The target was a DUF2750 domain-containing protein from Exiguobacterium.

Target sequence: MKQEELPEGFVTLATNGSGDELGFLKDDRETIYAWWHELDELQVAALSFEAFVEVTQAESDVLETFCERVEENGLVFGLSAEQDEGWAYAPSHVEDTDVLLFFSSRELALACRVKEWADYHVIELPVELFLERWLPNMSDDELLCGLDWSSELVGFEYDPETILEYFE

Starting minibinder sequence: QSFLDYLLSKGIIYFPINLNDPEVSEYFRNFFGIDEGASSEEIFRSVFESVDDEIVENEEDDELIAYRRGSRLRFRLRLR

Computed backbone of the complex, before any changes:
């Protein structure tokens, strides 16, 4: 069930089953577009199909590195304004929710003590508590995880369940 | 915000590739240098092997799934 109100000349490569379409325009060589049915809007998704797939590589590399380090160290790091509360978070780019920040090393957390986090200190969270309590509760609350964000406070946002899948 | 950001904010997302559409199969054959006589399965394997994805068979639904571990994007081909 495709192409309801699709732009003229759109060729659908794939759909997500909700009416959103990924494809290309007949007269446009390589650009991959997304047709977002809720907005009746055509957006550039990537400059080529290979570039679209490359997002999956970057996302996978960050997740894998974070999870491997956390598994080895037994600890997850974060930033807090006070020792017993106030875990650092940022608003999500894509949903009306918050992204809690987690780091795989103390050094990575320290690098993000910039801007509004400049006076924060590093706190530690045992990996068992992260997996058994934090991620399930965050999933229930529809919160997102930022993993090993850069000192520019930029990075991917992950569902808690995506992280849990790594450990199963 | 952008559609890509929307996709990346969701859980695992499956993208069925419509290789029964001649325009789609020709698109992939042209960009990946695949022979004109290739089947849908051969096209799918060639495309996703060339981008270094893992391809697994899901026998319950008679389909192929291509993905990268840790990514929420999955590409799918139904094998009749």
């Amino acid at each position: 069930m495709k192409q309801e109100e699709l732009p003229e000349g759109f060729v659908t490569l794939a759909t997500n089953g909700s009416g959103d379409e990924l494809g290309f325009l007949k007269d446009d060589r390589e650009t991959i577009y997304a047709w977002w049915h809720e907005l009746d809007e055509l957006q550039v998704a990537a400059l080529s199909f290979e570039a679209f797939v490359e997002v999956t590589q970057a996302e996978s590399d960050v997740l894998e590195t974070f999870c491997e380090r956390v598994e080895e160290n037994g600890l997850v790091f974060g930033l807090s304004a006070e020792q017993d509360e106030g875990w650092a978070y940022a608003p999500s780019h894509v949903e009306d929710t918050d992204v809690l920040l987690f780091f795989s090393s103390r050094e990575l957390a320290l690098a993000c003590r910039v801007k509004e986090w400049a006076d924060y200190h590093v706190i530690e969270l045992p990996v068992e508590l992260f997996l058994e309590r934090w991620l399930p509760n965050m999933s229930d609350d529809e919160l997102l995880c930022g993993l090993d964000w850069s000192s520019e406070l930029v990075g991917f946002e992950y569902d808690p369940e995506t992280i849990l899948e790594y450990f199963e | 915000q952008s559609f890509l950001d929307y996709l990346l904010s969701k859980g695992i997302i499956y993208f069925p590739i419509n290789l029964n559409d001649p325009e789609v199969s020709e698109y992939f054959r042209n960009f990946f240098g695949i022979d004109e006589g290739a089947s849908s399965e051969e096209i799918f394997r060639s495309v996703f092997e060339s981008v270094d994805d893992e391809i697994v068979e899901n026998e319950e639904d008679d389909e192929l799934i291509a993905y990268r571990r840790g990514s929420r994007l999955r590409f799918r081909l139904r094998l009749r």

All structures and effects on binding described here were computed from modelled interfaces, not measured.

The first mutant, Leu73Tyr, was predicted to impair binding. Leu73, on the binder's fourth strand, had rested against the target's Phe52 and Thr56, and the tyrosine version could not be placed reliably. A rigid, larger ring may have been a poor fit for this patch of helix.

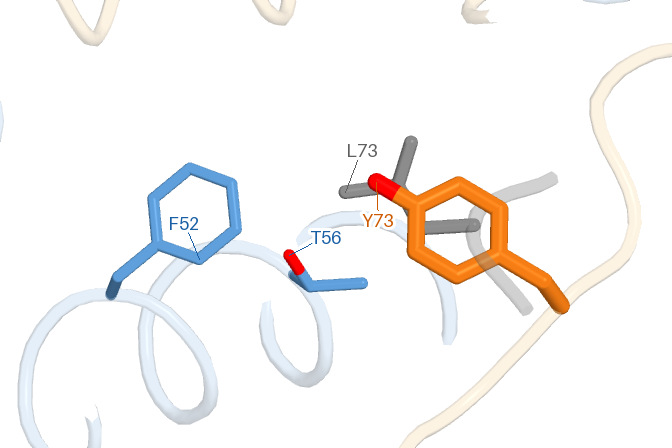
Leu73Tyr beside target Phe52 and Thr56, with the old side chain in gray, the new one in orange and target residues in blue. Each close-up shows one of several predicted models, with close polar atoms joined by dashes; the text follows the consensus of the predictions, so the two can differ.

Phe28Pro and Phe32Ile together made predicted binding far weaker. Both phenylalanines, on the binder's second helix, had met target Phe49, and Phe28 also reached target Leu13. No dependable binding mode emerged. Proline probably disturbed the helix while both substitutions removed aromatic surface, but their shares of the loss could not be separated.

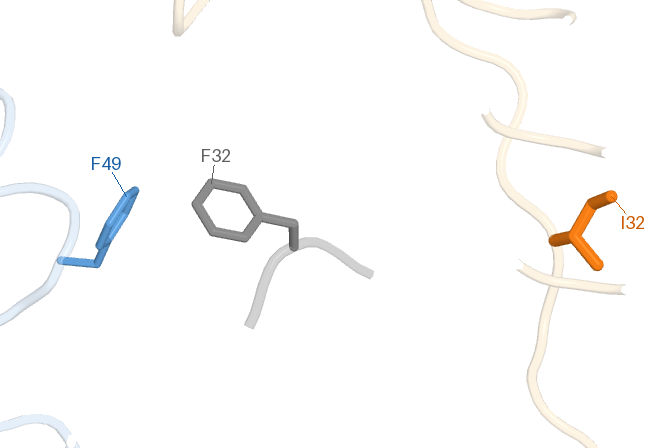
Phe32Ile near target Phe49, with the mutant laid onto the earlier pose.

Leu73Gln was inferior to the starting design by the score. Its position on the target was uncertain, leaving no contacts to compare with leucine's on target Phe52 and Thr56. Since a polar amide and a bulky phenol both fared worse, the site appeared to prefer a medium-sized, nonpolar side chain.

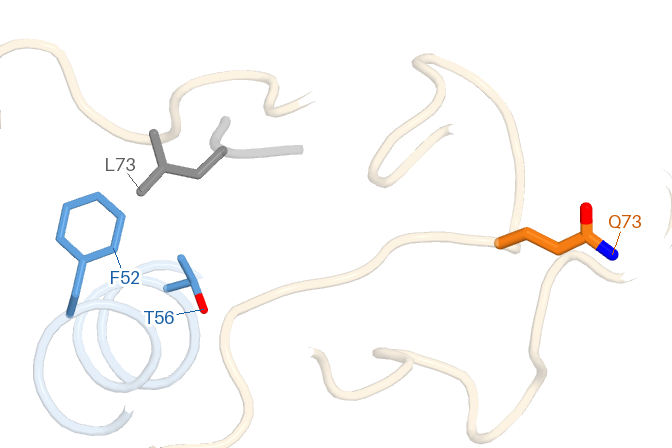
Leu73Gln superimposed on the earlier pose, next to target Phe52 and Thr56.

Pro16Glu, in the binder's first strand, was predicted to boost binding greatly, and this mutant became the current lead. Proline had only leaned against target Thr15, whereas glutamate formed a backbone-to-backbone hydrogen bond with it. Proline lacks an amide hydrogen and fits poorly into paired strands, so the gain plausibly came from the main chain more than from the new charge.

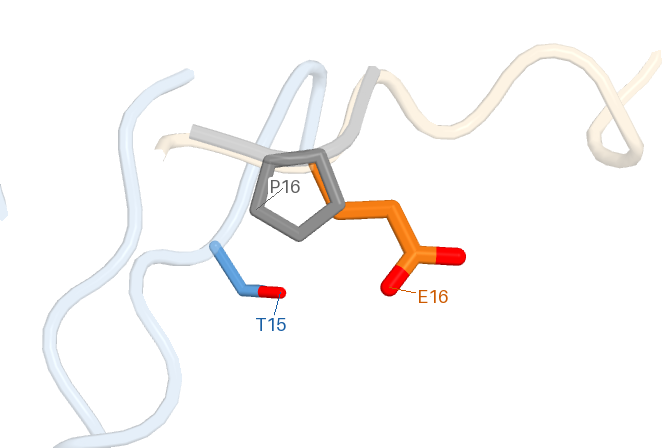
Pro16Glu alongside target Thr15.

Phe15Leu left predicted binding about the same and was not kept. The ring on the first strand had spanned target Ala14, Thr15, Asn16 and Leu22, while leucine touched Asn16 and Phe52. Elsewhere, binder Arg72 exchanged its salt bridge to target Glu59 for one to Glu95. A smaller hydrophobic residue seemed adequate at position 15.

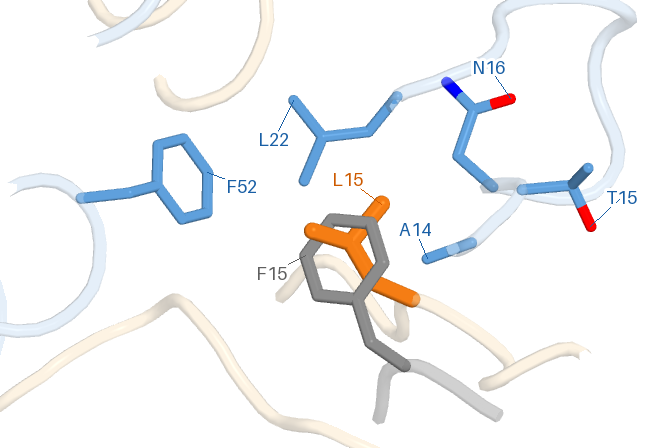
Phe15Leu among target Ala14, Thr15, Asn16, Leu22 and Phe52.

The loop substitution Lys10Arg was computed to be neutral, so the current lead stood. Lysine had only grazed target Glu95 and Asp159, and arginine did likewise while also brushing target Ser18. The positive charge was preserved, but neither side chain formed a salt bridge in these models.

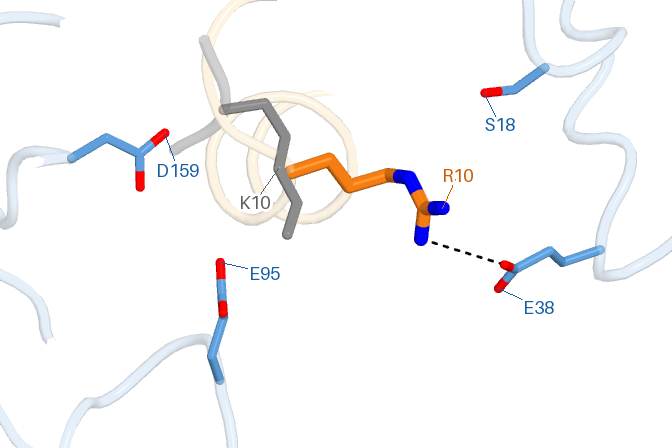
Lys10Arg with target Ser18, Glu38, Glu95 and Asp159.

With Tyr27Leu, in the second helix, predicted binding was weaker. Tyrosine had covered target Leu13, Phe24 and Arg29; leucine kept Phe24 and met Phe49 instead of the other two. The binder shifted, bringing its Phe31 onto target Phe49 and Glu50 and drawing its Phe15 away from target Thr15 and Asn16. The long aromatic side chain may have helped seat the helix and first strand together.

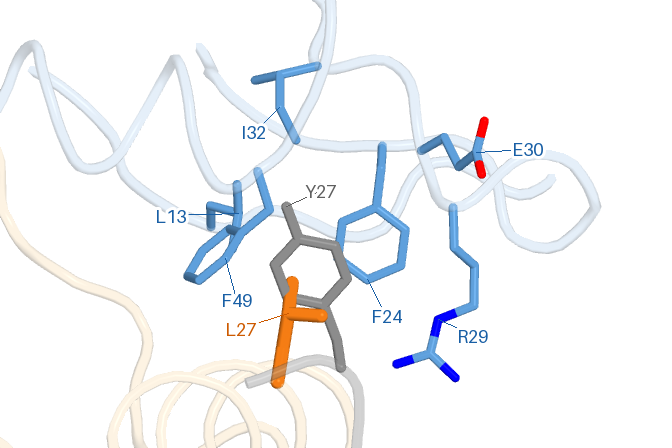
Tyr27Leu amid target Leu13, Phe24, Arg29 and Phe49.

Gly70Tyr was computed to be highly unfavorable. This binder loop glycine had made only glancing contact with target Leu63, and the mutant yielded no trustworthy placement. So slight a contact did not explain the loss. The loop may have needed backbone angles that suit glycine, or lacked room for a ring.

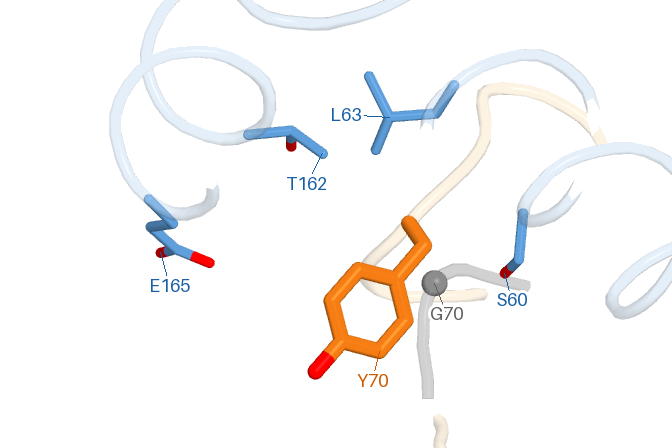
Gly70Tyr near target Ser60, Leu63, Thr162 and Glu165.

Asp53Leu was predicted to improve binding and joined Pro16Glu in the current lead. The binder's loop aspartate had scarcely reached target Val53, but leucine settled against both Val53 and Gln57. Binder Arg68 and Arg72 gained backbone hydrogen bonds to target Gln57 and Glu59, respectively, although binder Val47 and Leu73 lost contact with target Phe49 and Phe52. A nonpolar side chain probably suited the exposed valine better than a carboxylate, which is costly to remove from water.

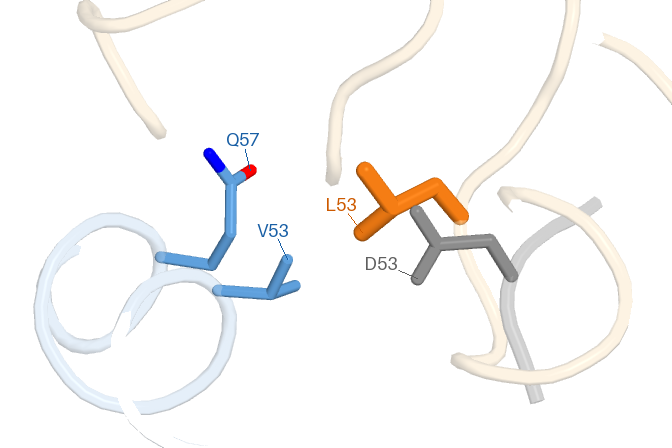
Binder Asp53Leu beside target Val53 and Gln57.

Against this new lead, Tyr27Asp was far inferior by the score. Aspartate gave up tyrosine's contacts with target Leu13 and Phe24, touching Val11 and forming a salt bridge with Lys26 instead. The binder moved, and its Gln1 and Phe3 lost their backbone hydrogen bonds to target Gln43. The added ion pair apparently could not replace the hydrophobic packing.

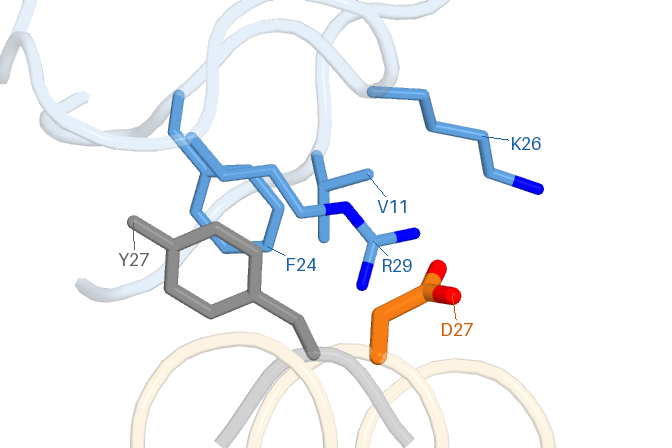
Tyr27Asp with target Val11, Phe24, Lys26 and Arg29, the old binder laid onto the new pose.

Tyr27Pro was predicted to diminish binding sharply. Proline touched target Val11 and Phe24 but not Leu13. Binder Asn18 lost its hydrogen bond to the backbone of target Thr12, and binder Gln1 let go of target Trp36 and Gln43. Proline likely strained the helix, and the results with leucine, aspartate and proline together suggested that position 27 needed a large aromatic residue.

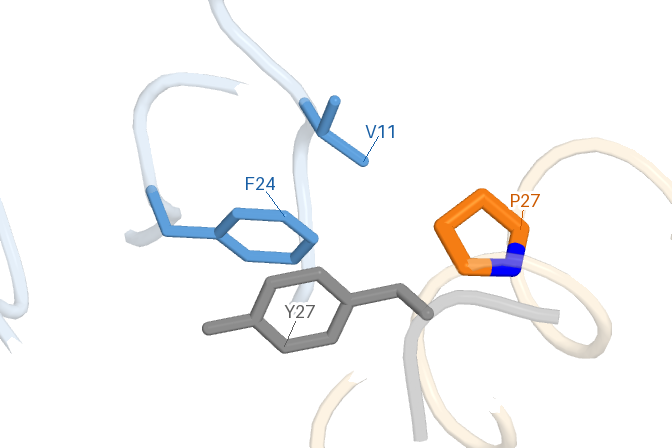
Tyr27Pro by target Val11 and Phe24, with the old binder superimposed on the new pose.

Phe15Leu, now on the lead carrying Asp53Leu, was level with it by the score and was set aside. Leucine again traded the ring's contacts with target Ala14, Thr15 and Leu22 for one with Phe52, while retaining Asn16. The repeat supported the idea that either hydrophobic shape could serve here.

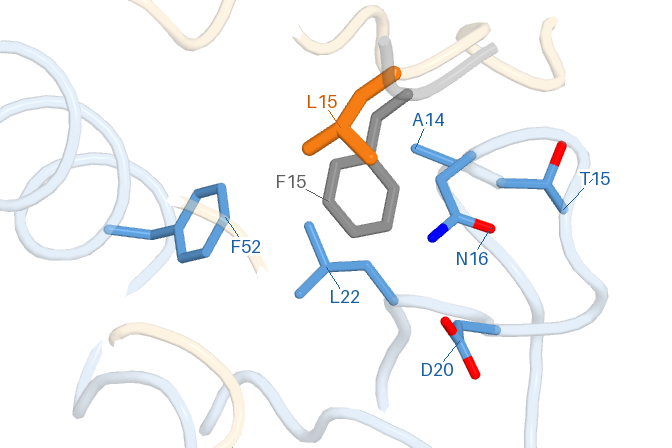
Phe15Leu surrounded by target Ala14, Thr15, Asn16, Asp20, Leu22 and Phe52.

Tyr14Phe made no appreciable difference to predicted binding and was not adopted. Either ring on the first strand merely skimmed target Thr15, Asn16 and Gly17, so the hydroxyl seemed dispensable. Farther away, binder Lys10 gained a salt bridge with target Glu95, while binder Arg72 lost its backbone hydrogen bond to target Glu59.

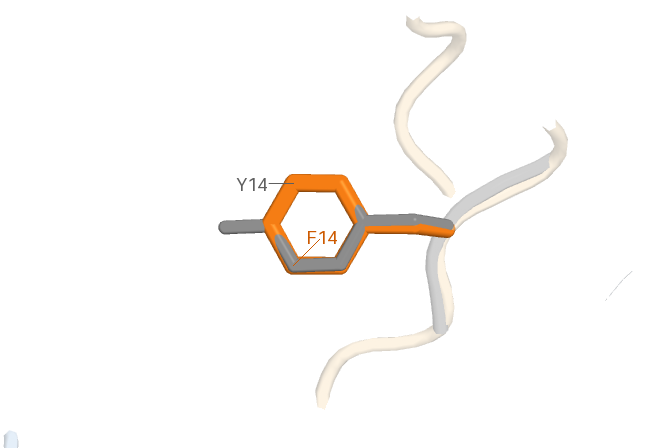
Tyr14Phe with the old binder laid onto the new pose and no target residue close enough to draw.

The pair Ile17Met and Arg68Gln was computed to be about neutral, leaving the current lead in place. On the first strand, methionine reached target Phe49, where isoleucine had only brushed target Leu13 and Ala14. In the loop, glutamine stayed against target Gln57 and Ser60 but lacked arginine's backbone hydrogen bond to Gln57. A gain and a loss may have cancelled, or neither may have mattered much.

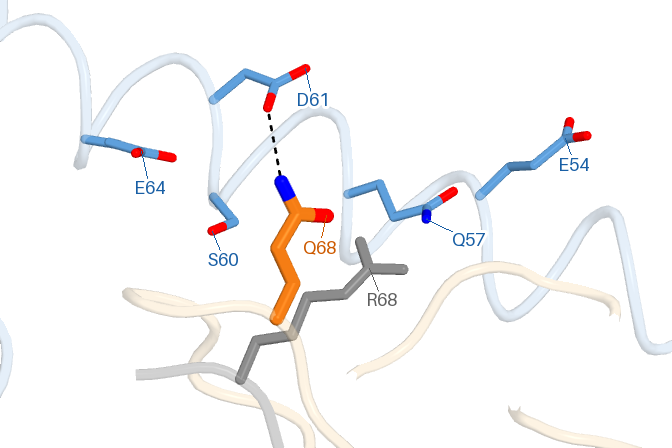
Arg68Gln near target Glu54, Gln57, Ser60, Asp61 and Glu64.

Combining Phe15Ser with Val51Arg was predicted to impair binding. Serine kept only faint contact with target Ala14 and Thr15, and none with Asn16 or Leu22. Arginine, on the third helix, retained valine's contact with target Val53, added Glu50 and formed a salt bridge with Glu54. The binder shifted, and its Gln1 left target Trp36 and Gln43. Lost hydrophobic bulk at position 15 would fit the tolerance of leucine there, but neither substitution was tested alone.

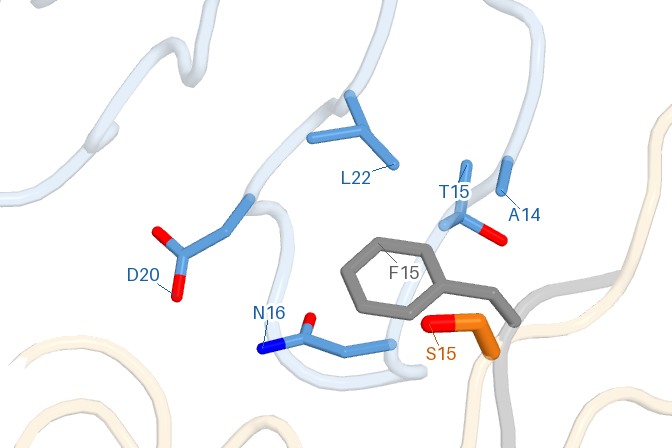
Phe15Ser with target Ala14, Thr15, Asn16, Asp20 and Leu22.

With Lys10Arg and Phe31Arg together, predicted binding was stronger, and both were carried forward. Binder Lys10 had hardly touched target Val94, whereas Arg10 formed a salt bridge with target Glu95. On the second helix, Phe31 had lain against target Arg29 and Glu30, whereas Arg31 formed salt bridges with target Glu30 and Glu50. Binder Val47 also regained target Phe49, and binder Arg74 paired with target Glu165. Matching these acidic residues with positive charge probably helped. The earlier neutrality of Lys10Arg pointed toward Phe31Arg, though that test used a different lead and showed no Arg10 salt bridge.

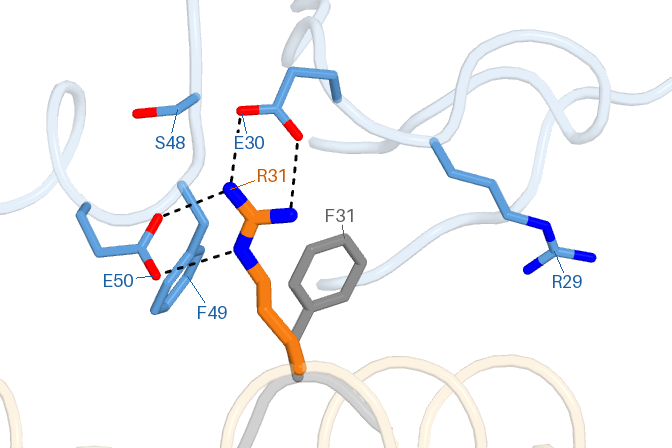
Phe31Arg among target Arg29, Glu30, Ser48, Phe49 and Glu50.

This last mutant was the best design overall. It carried Lys10Arg, Pro16Glu, Phe31Arg and Asp53Leu, had a confidently modelled interface, and was far superior to the start by the score.

Final sequence: QSFLDYLLSRGIIYFEINLNDPEVSEYFRNRFGIDEGASSEEIFRSVFESVDLEIVENEEDDELIAYRRGSRLRFRLRLR

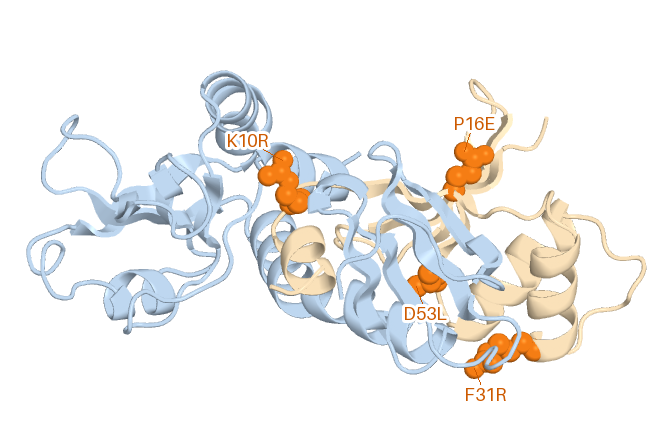
The whole final complex, with the target in pale blue, the binder in pale orange and side chains that differ from the start as orange spheres.

Taken together, the predictions favored a binder whose backbone paired with target Leu13 and Thr15, with a residue able to form that pairing, such as glutamate, at position 16. Around it they favored hydrophobic cover: phenylalanine or leucine at binder position 15, tyrosine at 27 over target Leu13 and Phe24, leucine at 53 against target Val53 and Gln57, and leucine at 73 on target Phe52 and Thr56. Binder Phe28 and Phe32, tested only as a pair, appeared worth keeping on target Phe49, as did glycine in the loop at 70. Arginines at binder positions 10 and 31 were favored together, facing target Glu95, Glu30 and Glu50.

The predictions argued against proline in the pairing strand or second helix, a bulky ring at 70, tyrosine or glutamine at 73, smaller residues at 27, and serine at 15 combined with arginine at 51. New salt bridges accompanied a predicted gain only where the central hydrophobic contacts were preserved.